# Mutational analysis of a nanobody against a DUF1795 domain-containing protein

The surface covered by the nanobody comprised a helix, neighbouring strands and the loops around them, on a DUF1795 domain-containing protein from the Bacteroidota/Chlorobiota group. All structures and binding effects reported here were computed; none was measured.

Target sequence: MGIWNSIFGQKAPVTLSTYENKEANYSIQYPEGWKIETDEAGVLSITSDKFKGGIFISVREGLTFPDQHMEDLILQIEHLPAEWKPRILHGVEKGIRSWYISYTASDHNLTCMSIYKRKGDRLWFVSTETETGLWKNGWNDIIKKILTSFEIASA

Starting nanobody: QVQLVESGGGLVQAGGSLRLSCAASGATSNLIVMTWFRQAPGKEREFVAAVFLVQPGTTYLPSVKGRFTISRDNAKNTVYLQMSSLKPEDTAVYYCGGIARNSRNPGDLYQYWGQGTQVTVSS

This is the structural model for those sequences.
């Protein structure tokens, strides 16, 4: 039984569940069975003891920066070494402006992919961290699916 | 923790100049952005200018660009707002705000605020 799976490919489907935060007006899919916690600072984490990394979500208020300077602000927030070669892309989806950043934190063996979404003076941060070996061996598609599932509820 | 203290406000005639200071003390190495805001009576707080502390840069509200200059003195942990060609519509309480490095913490993006300093521009 196991040898057939090894010969003909991996059977490693990750089932996704949905988490909804009505108070902060968002939803996101995450791997079923992962632990959802909110720390005393209000950062939501979705993690597993068997996975180095996780999904981290927070919401910030009072954002009055002009959109054209948001990349500069994101780089200050992230404070990344230039050798990690961070890349930021931006776009607009359903009237919500978004910034996407990705990089590999080589000193921690983690690949990070994050989204910043802005509506008015509110900013949603969704950060993912994945061990780089897992990222290269299929978790990139899973993480992209998770991040694509992140939605801000319409008013 | 970081404490921010503004100074330099006052009464000035239209066309005049003032220099505001925002002195930062405490754990200032964690600051990544310092920003001036203003709030006129009955109005919402308005962004005026920011200076980026990690990768240098400045940005301005369009209506003050060319009249106001934000600058920093890292040795004194102080940010300045040089205001020139002042107009009555610049009358407001001016606040400095600080963003600290902590990309995951929720809540207000500006974690530290000064007490404010009044600027009054007479016609």

Residues are numbered sequentially along each chain, without an antibody numbering scheme. Initially, the binder's CDR1 and CDR2 loops lay against the helix around target Gln76, its framework covered target Thr64 to Pro66, and CDR3 ran along the strand bearing target Arg60. Each variant was made from the best design so far, termed the template.

## 1. Position 111

Glutamate in place of Gln111 in CDR3 was modelled, and appeared to leave binding essentially unaffected. The glutamine had only grazed target Arg60. Glutamate could in principle pair with that arginine, but the variant gave no reliable pose to show this, and the template was retained.

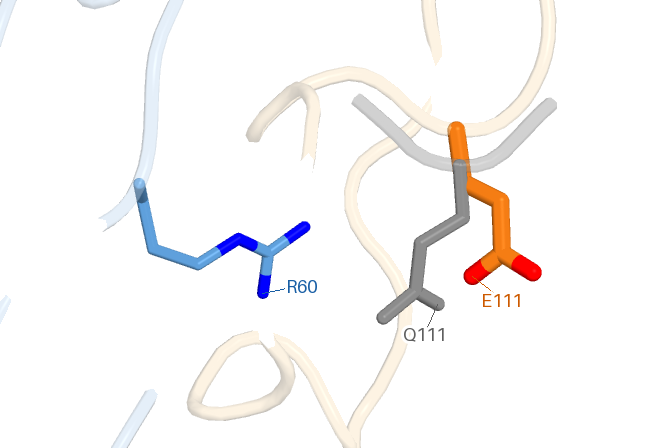
Glutamate (orange) in place of Gln111 (gray), with target Arg60 (blue). Each close-up shows one of several predicted models, with close polar atoms joined by dashes; the discussion ignores those that don't recur across predictions.

## 2. Positions 52, 54, 101 and 108

The variant with threonine in place of both Phe52 and Val54 in CDR2, and leucine in place of Arg101 and tryptophan in place of Asp108 in CDR3, was predicted to bind less well. It could not be placed with confidence. In the template, Phe52 had rested on target Phe65, Asp72 and Gln76, Val54 and Arg101 had engaged target His79, and Asp108 had been peripheral. Loss of aromatic packing may have contributed, although no mutation was isolated.

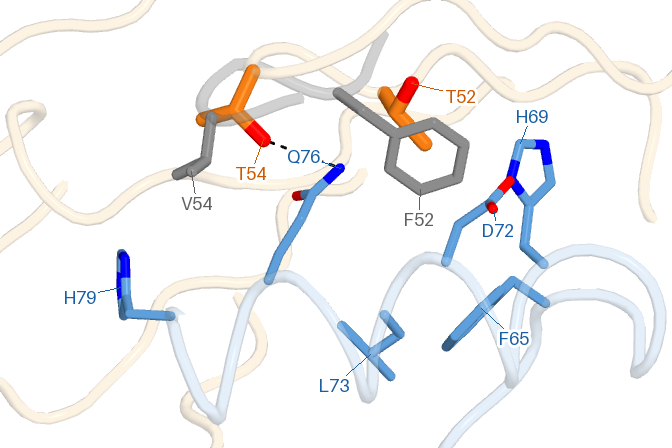
Threonine in place of Phe52 and Val54, with target Phe65, Asp72, Gln76 and His79.

## 3. Position 105

Tyrosine in place of Asn105 in CDR3 gave a far better predicted binder, which became the template. The asparagine had made a backbone hydrogen bond to target Arg60, whereas tyrosine lay against target Val43 and Phe56. The pose shifted, bringing binder Thr35 and Ile99 onto target Phe65 while binder Asn102 and Arg104 lost backbone hydrogen bonds. The gain may have reflected this wider resettling onto nonpolar surface as much as the ring itself.

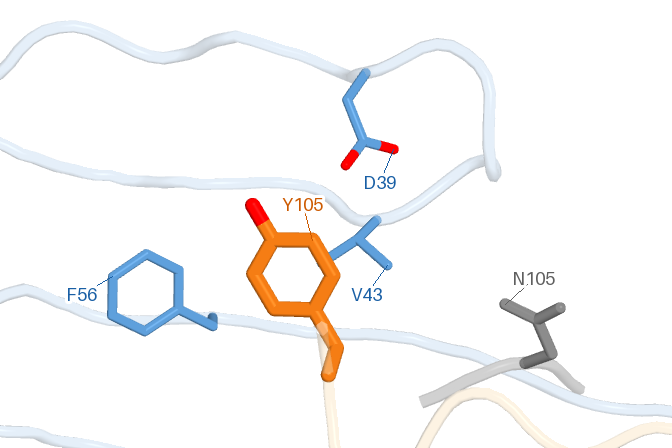
Tyrosine in place of Asn105, with target Asp39, Val43 and Phe56 and the old binder laid onto the new pose.

## 4. Position 33

Phenylalanine in place of Val33 in CDR1 was assessed, and the computed verdict was strongly detrimental. Valine had fitted against target Phe65 and Gln76, and no dependable pose emerged for its replacement. The larger ring may have lacked room in this template's arrangement.

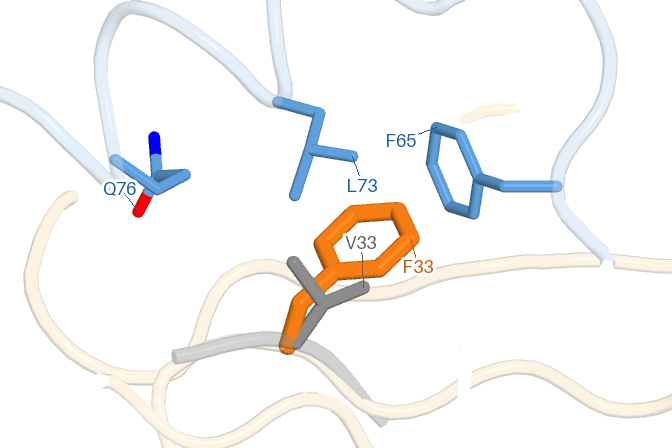
Phenylalanine in place of Val33, laid onto the earlier pose, with target Phe65, Leu73 and Gln76.

## 5. Positions 35, 99, 108 and 110

Serine in place of Thr35 in CDR1 was modelled with arginine in place of both Ile99 and Tyr110 and phenylalanine in place of Asp108 in CDR3; together they appeared to impair binding severely. The pose was unresolved. Thr35 and Ile99 had covered target Phe65, Asp108 had formed a salt bridge with target Arg60, and Tyr110 had made little contact. Placing charge against nonpolar surface and removing an ion pair were both plausible costs.

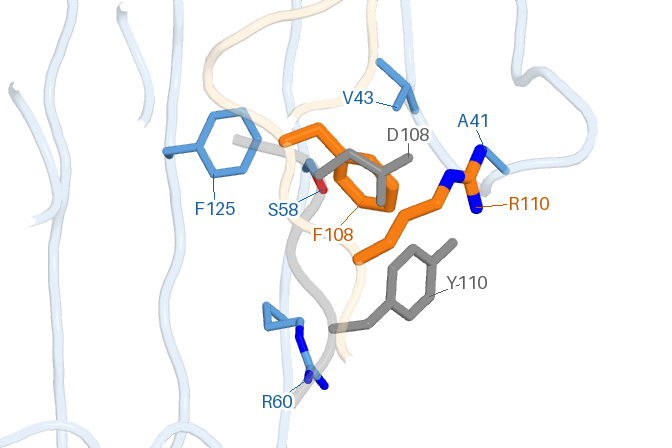
Phenylalanine in place of Asp108 and arginine in place of Tyr110, with target Ala41, Ser58 and Arg60.

## 6. Positions 102 and 109

The CDR3 variant with leucine in place of Asn102 and isoleucine in place of Leu109 was predicted to bind better, and was carried forward. Leu102 leaned on target Arg60, where asparagine had had no stable partner. Ile109 kept the contact with target Ile77 and added target Leu63 and Leu123. Broader nonpolar burial probably outweighed some lost packing in CDR1 and CDR2, though the credit could not be divided.

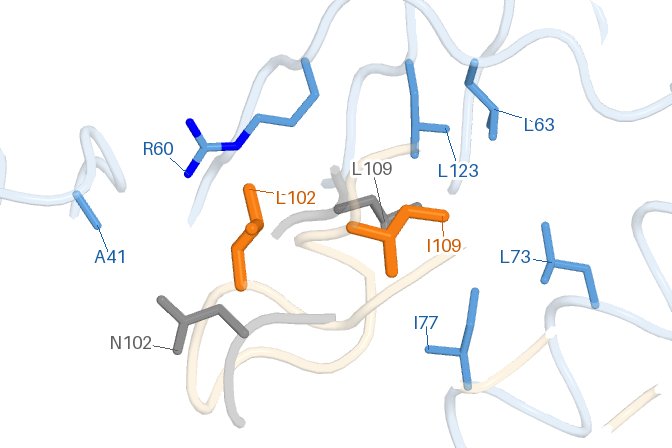
Isoleucine in place of Leu109 and leucine in place of Asn102, with target Arg60, Leu63, Ile77 and Leu123.

## 7. Position 105

Tryptophan in place of Tyr105 gave predicted binding on par with the template, which was kept. The indole still met target Phe56 but no longer packed against target Val43, and contacts elsewhere were exchanged. A larger ring apparently offered no net advantage.

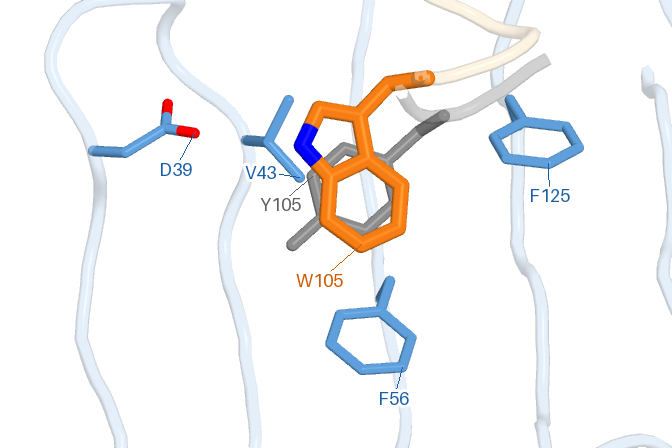
Tryptophan in place of Tyr105, with target Val43, Phe56 and Phe125.

## 8. Positions 32, 35, 110 and 111

Leucine in place of Ile32 and glycine in place of Thr35 in CDR1, with serine in place of Tyr110 and aspartate in place of Gln111 in CDR3, were computed to be detrimental. Leu32 added contact with target Gln76, and Asp111 preserved the hydrogen bonds to target Thr64. Gly35, however, lost target Phe65, and Ser110 lost a marginal contact with target Glu61. These truncations may have left the interface less well filled.

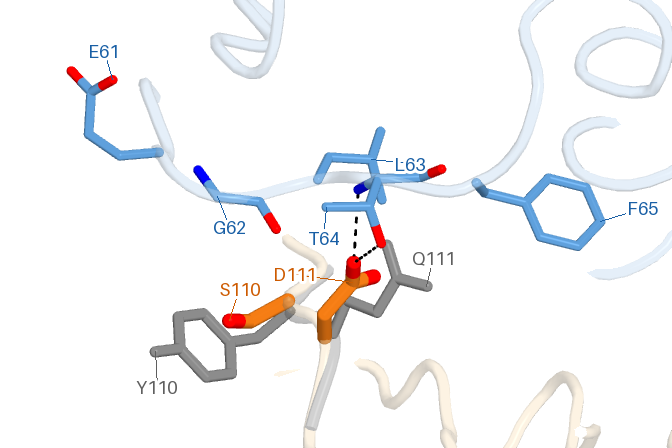
Aspartate in place of Gln111 and serine in place of Tyr110, with target Glu61, Leu63 and Thr64.

## 9. Positions 32 and 105

Valine in place of Ile32 and glutamate in place of Tyr105 were modelled, and appeared to leave binding much as before; neither was adopted. Position 32 exchanged target Ile77 for Gln76. Glu105 still touched target Phe56, but lost Val43 and approached the like-charged target Glu129. A new backbone hydrogen bond from binder Gly107 to target Ser58 may have helped to offset that repulsion.

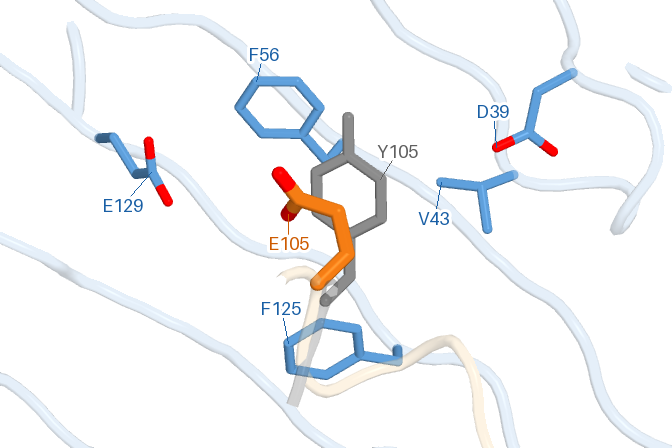
Glutamate in place of Tyr105, with target Val43, Phe56 and Glu129.

## 10. Position 103

The variant with proline in place of Ser103 in CDR3 was predicted to be far less able to bind. Serine had merely brushed target Val43 and proline made no persistent contact, so direct interactions did not explain the result. Binder Leu102 lost target Arg60, however, and binder Pro106 lost target Phe125, suggesting that proline's restricted backbone had distorted the loop.

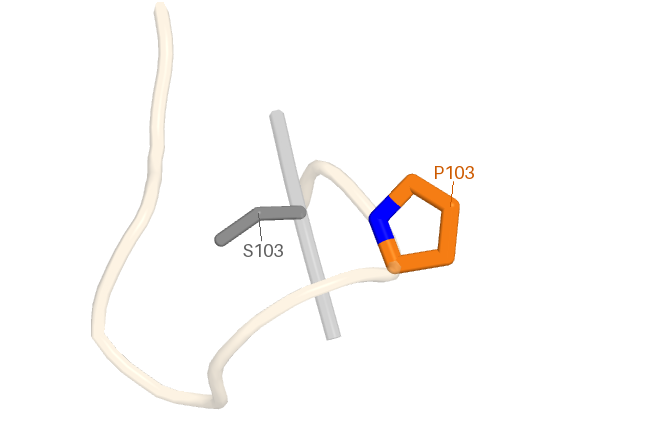
Proline in place of Ser103, with the old binder laid onto the new pose and no target residue near enough to draw.

## 11. Positions 32, 105, 106 and 107

Phenylalanine in place of both Ile32 and Tyr105, leucine in place of Pro106 and alanine in place of Gly107 gave a poorer predicted binder. Both rings gained contacts, Leu106 spread across target Ser58 to Arg60 and Leu123 to Phe125, and Ala107 met target Ala41. Meanwhile, binder Ile99, Leu102 and Asp108 lost packing. The proline–glycine pair may have supported a CDR3 turn worth more than the added contact.

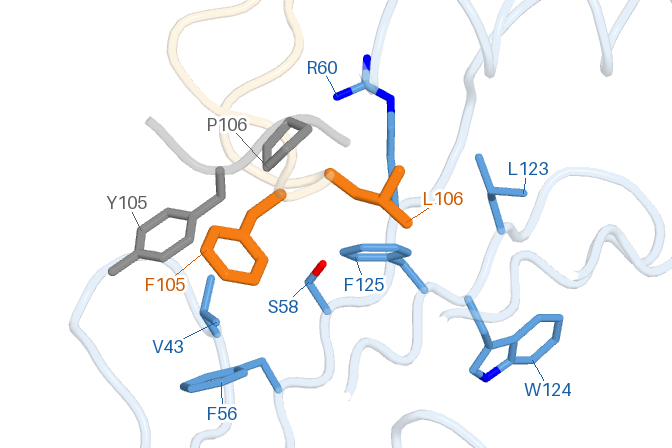
Leucine in place of Pro106 and phenylalanine in place of Tyr105, with target Phe56, Ser58 and Phe125 and the old binder laid onto the new pose.

## 12. Positions 52, 101, 102 and 105

Tyrosine in place of both Phe52 and Leu102, methionine in place of Arg101 and asparagine in place of Tyr105 were computed to be inconsequential overall, and the template stood. Tyr52 preserved the phenylalanine's contacts, while Met101 traded hydrogen bonds to the target backbone for packing on target Ile77. Tyr102 lost target Arg60, and Asn105 retained only target Val43. The contacts did not explain why reversing the earlier mutation at 105 was tolerated here.

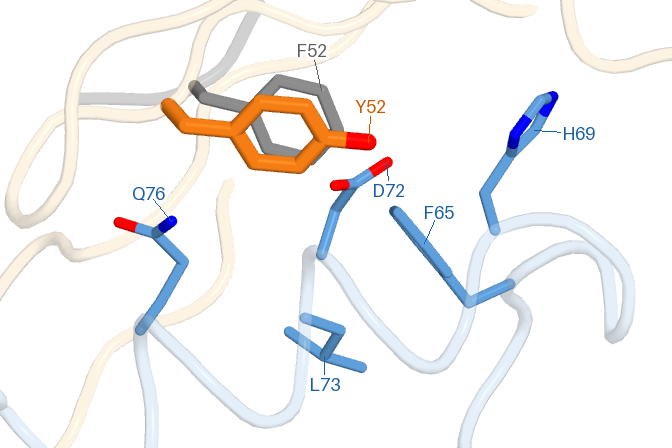
Tyrosine in place of Phe52, with target Phe65, Asp72 and Gln76.

## 13. Positions 32, 33, 109 and 111

Valine in place of Ile32, phenylalanine in place of Val33, tryptophan in place of Ile109 and isoleucine in place of Gln111 were modelled together, and appeared to enhance binding. This variant became the template.

In a shifted pose, Trp109 lay among target Arg60, Ile77, Tyr116, Leu123 and Phe125, a largely hydrophobic site suited to an indole, and made a backbone hydrogen bond to that arginine. Ile111 gave up hydrogen bonds to target Thr64 and packed against target Arg60 and Leu63, while Val32 met target Gln76 and Ile77. Phe33, unfavourable alone in an earlier template, now rested on target Phe65 and Leu73, perhaps because the new pose made room.

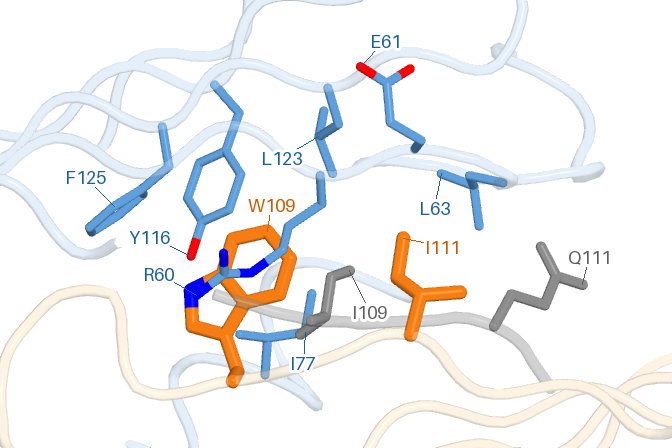
Tryptophan in place of Ile109 and isoleucine in place of Gln111, with target Arg60, Leu63, Tyr116, Leu123 and Phe125.

## 14. Positions 32 and 105

The variant with leucine in place of Val32 and glycine in place of Tyr105 was predicted to bind far less well. Leu32 kept the contacts with target Gln76 and Ile77, but Gly105 lost target Val43 and Phe56, and binder Arg104 lost its hydrogen bond to target Glu78. Removing the side chain at 105, which would also loosen CDR3, was the likelier cause.

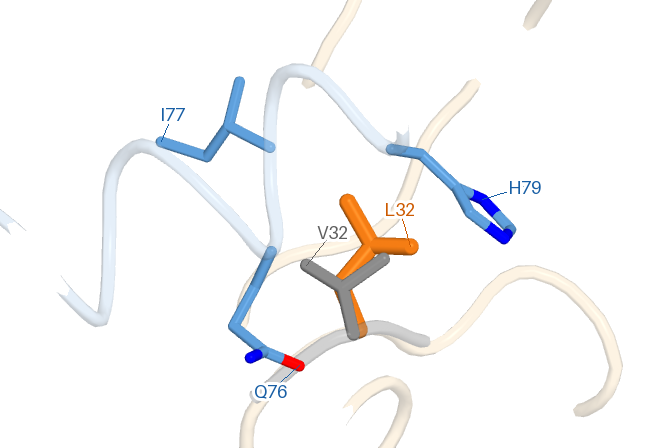
Leucine in place of Val32, with target Gln76, Ile77 and His79.

## 15. Positions 101 and 109

Isoleucine in place of Arg101 and leucine in place of Trp109 gave a much poorer predicted binder, without a trustworthy pose. Isoleucine could reproduce neither the arginine's salt bridge to target Glu78 nor its hydrogen bond to the backbone of target Ile77. Leucine would presumably fill less of the indole's site, and either loss could have dominated.

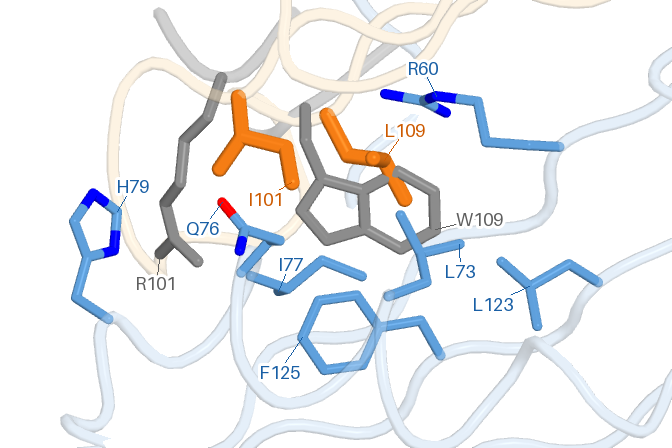
Leucine in place of Trp109 and isoleucine in place of Arg101, with target Arg60, Ile77, Leu123 and Phe125.

## 16. Positions 32, 52, 53 and 54

Threonine in place of Val32, leucine in place of Phe52, lysine in place of Leu53 and isoleucine in place of Val54 were computed to be strongly detrimental. Leu52 retained target Gln76 but lost Phe65, Asp72 and Leu73. Thr32 scarcely reached the target, Lys53 and Ile54 had no lasting partners, and the backbone hydrogen bonds from positions 54 and 55 to target Gln76 disappeared. Together, the mutations seemed to loosen CDR2 from the helix.

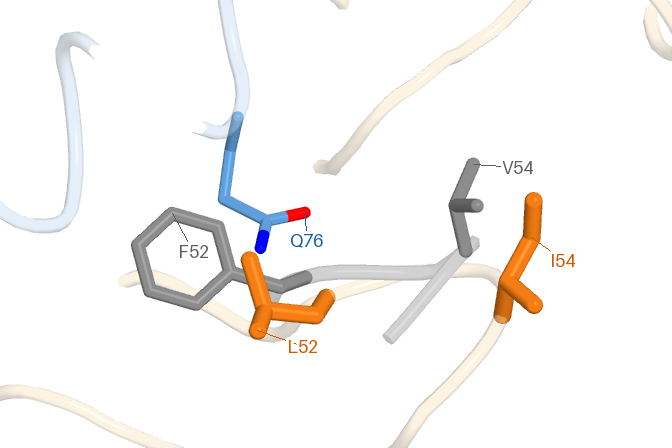
Leucine in place of Phe52 and isoleucine in place of Val54, with target Gln76 and the old binder laid onto the new pose.

## 17. Position 55

Glycine in place of Gln55 in CDR2 was modelled, and appeared to impair binding greatly. Gln55 had made a backbone hydrogen bond to target Gln76, and the variant's pose was uncertain. Since glycine can also make backbone bonds, the cost may have come from added loop flexibility.

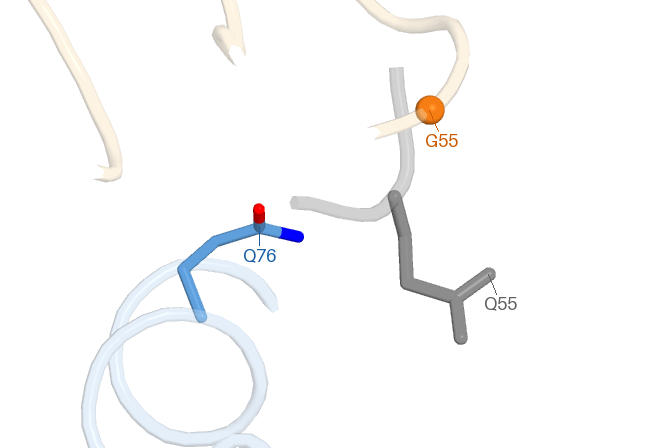
Glycine in place of Gln55, laid onto the earlier pose, with target Gln76.

## 18. Positions 104 and 111

The CDR3 variant with threonine in place of Arg104 and asparagine in place of Ile111 was predicted to bind much less well. The shorter Thr104 lost the hydrogen bond to the backbone of target Glu78. Asn111 bonded to the backbone of target Glu61 but surrendered packing on target Arg60 and Leu63. Binder Arg101 and Trp109 also lost contacts, suggesting a disturbance across the loop.

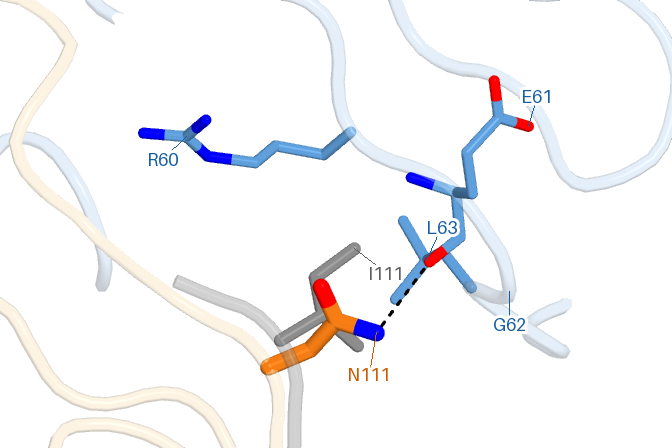
Asparagine in place of Ile111, with target Arg60, Glu61, Gly62 and Leu63.

## The best design and the preferences of the target

Variant 13 was the best overall, with a confidently modelled interface and far better predicted binding than the start. It carried Tyr105 from variant 3 and Leu102 from variant 6, together with its own Val32, Phe33, Trp109 and Ile111.

Final nanobody: QVQLVESGGGLVQAGGSLRLSCAASGATSNLVFMTWFRQAPGKEREFVAAVFLVQPGTTYLPSVKGRFTISRDNAKNTVYLQMSSLKPEDTAVYYCGGIARLSRYPGDWYIYWGQGTQVTVSS

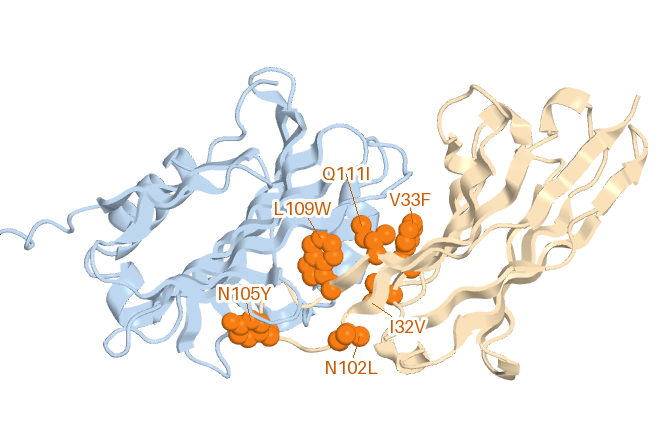
The final complex, with the target pale blue, the binder pale orange and side chains differing from the start as orange spheres.

On the target's strands, the predictions favoured nonpolar packing from CDR3. Tyrosine at binder position 105, against target Val43 and Phe56, gave the only gain traceable to a single mutation, although tryptophan was tolerated, as were polar residues alongside other changes. A large aromatic at 109, reaching target Tyr116, Leu123 and Phe125, and aliphatic residues at 102 and 111 were favoured as parts of combinations.

Around the helix, the predictions favoured an aromatic ring at binder position 52 over target Phe65, and retention of binder Val54 and Gln55 with their backbone bonds to target Gln76. Long side chains suited positions 101 and 104, where arginines engaged target Ile77 and Glu78. Phenylalanine at 33 was accommodated only with accompanying mutations.

The predictions disfavoured proline at binder position 103 and glycine at 55. Less certainly, because the mutations came in groups, they also disfavoured glycine at 35 or 105, charge at 99, non-aromatic residues at 52, and replacement of the Pro106–Gly107 pair.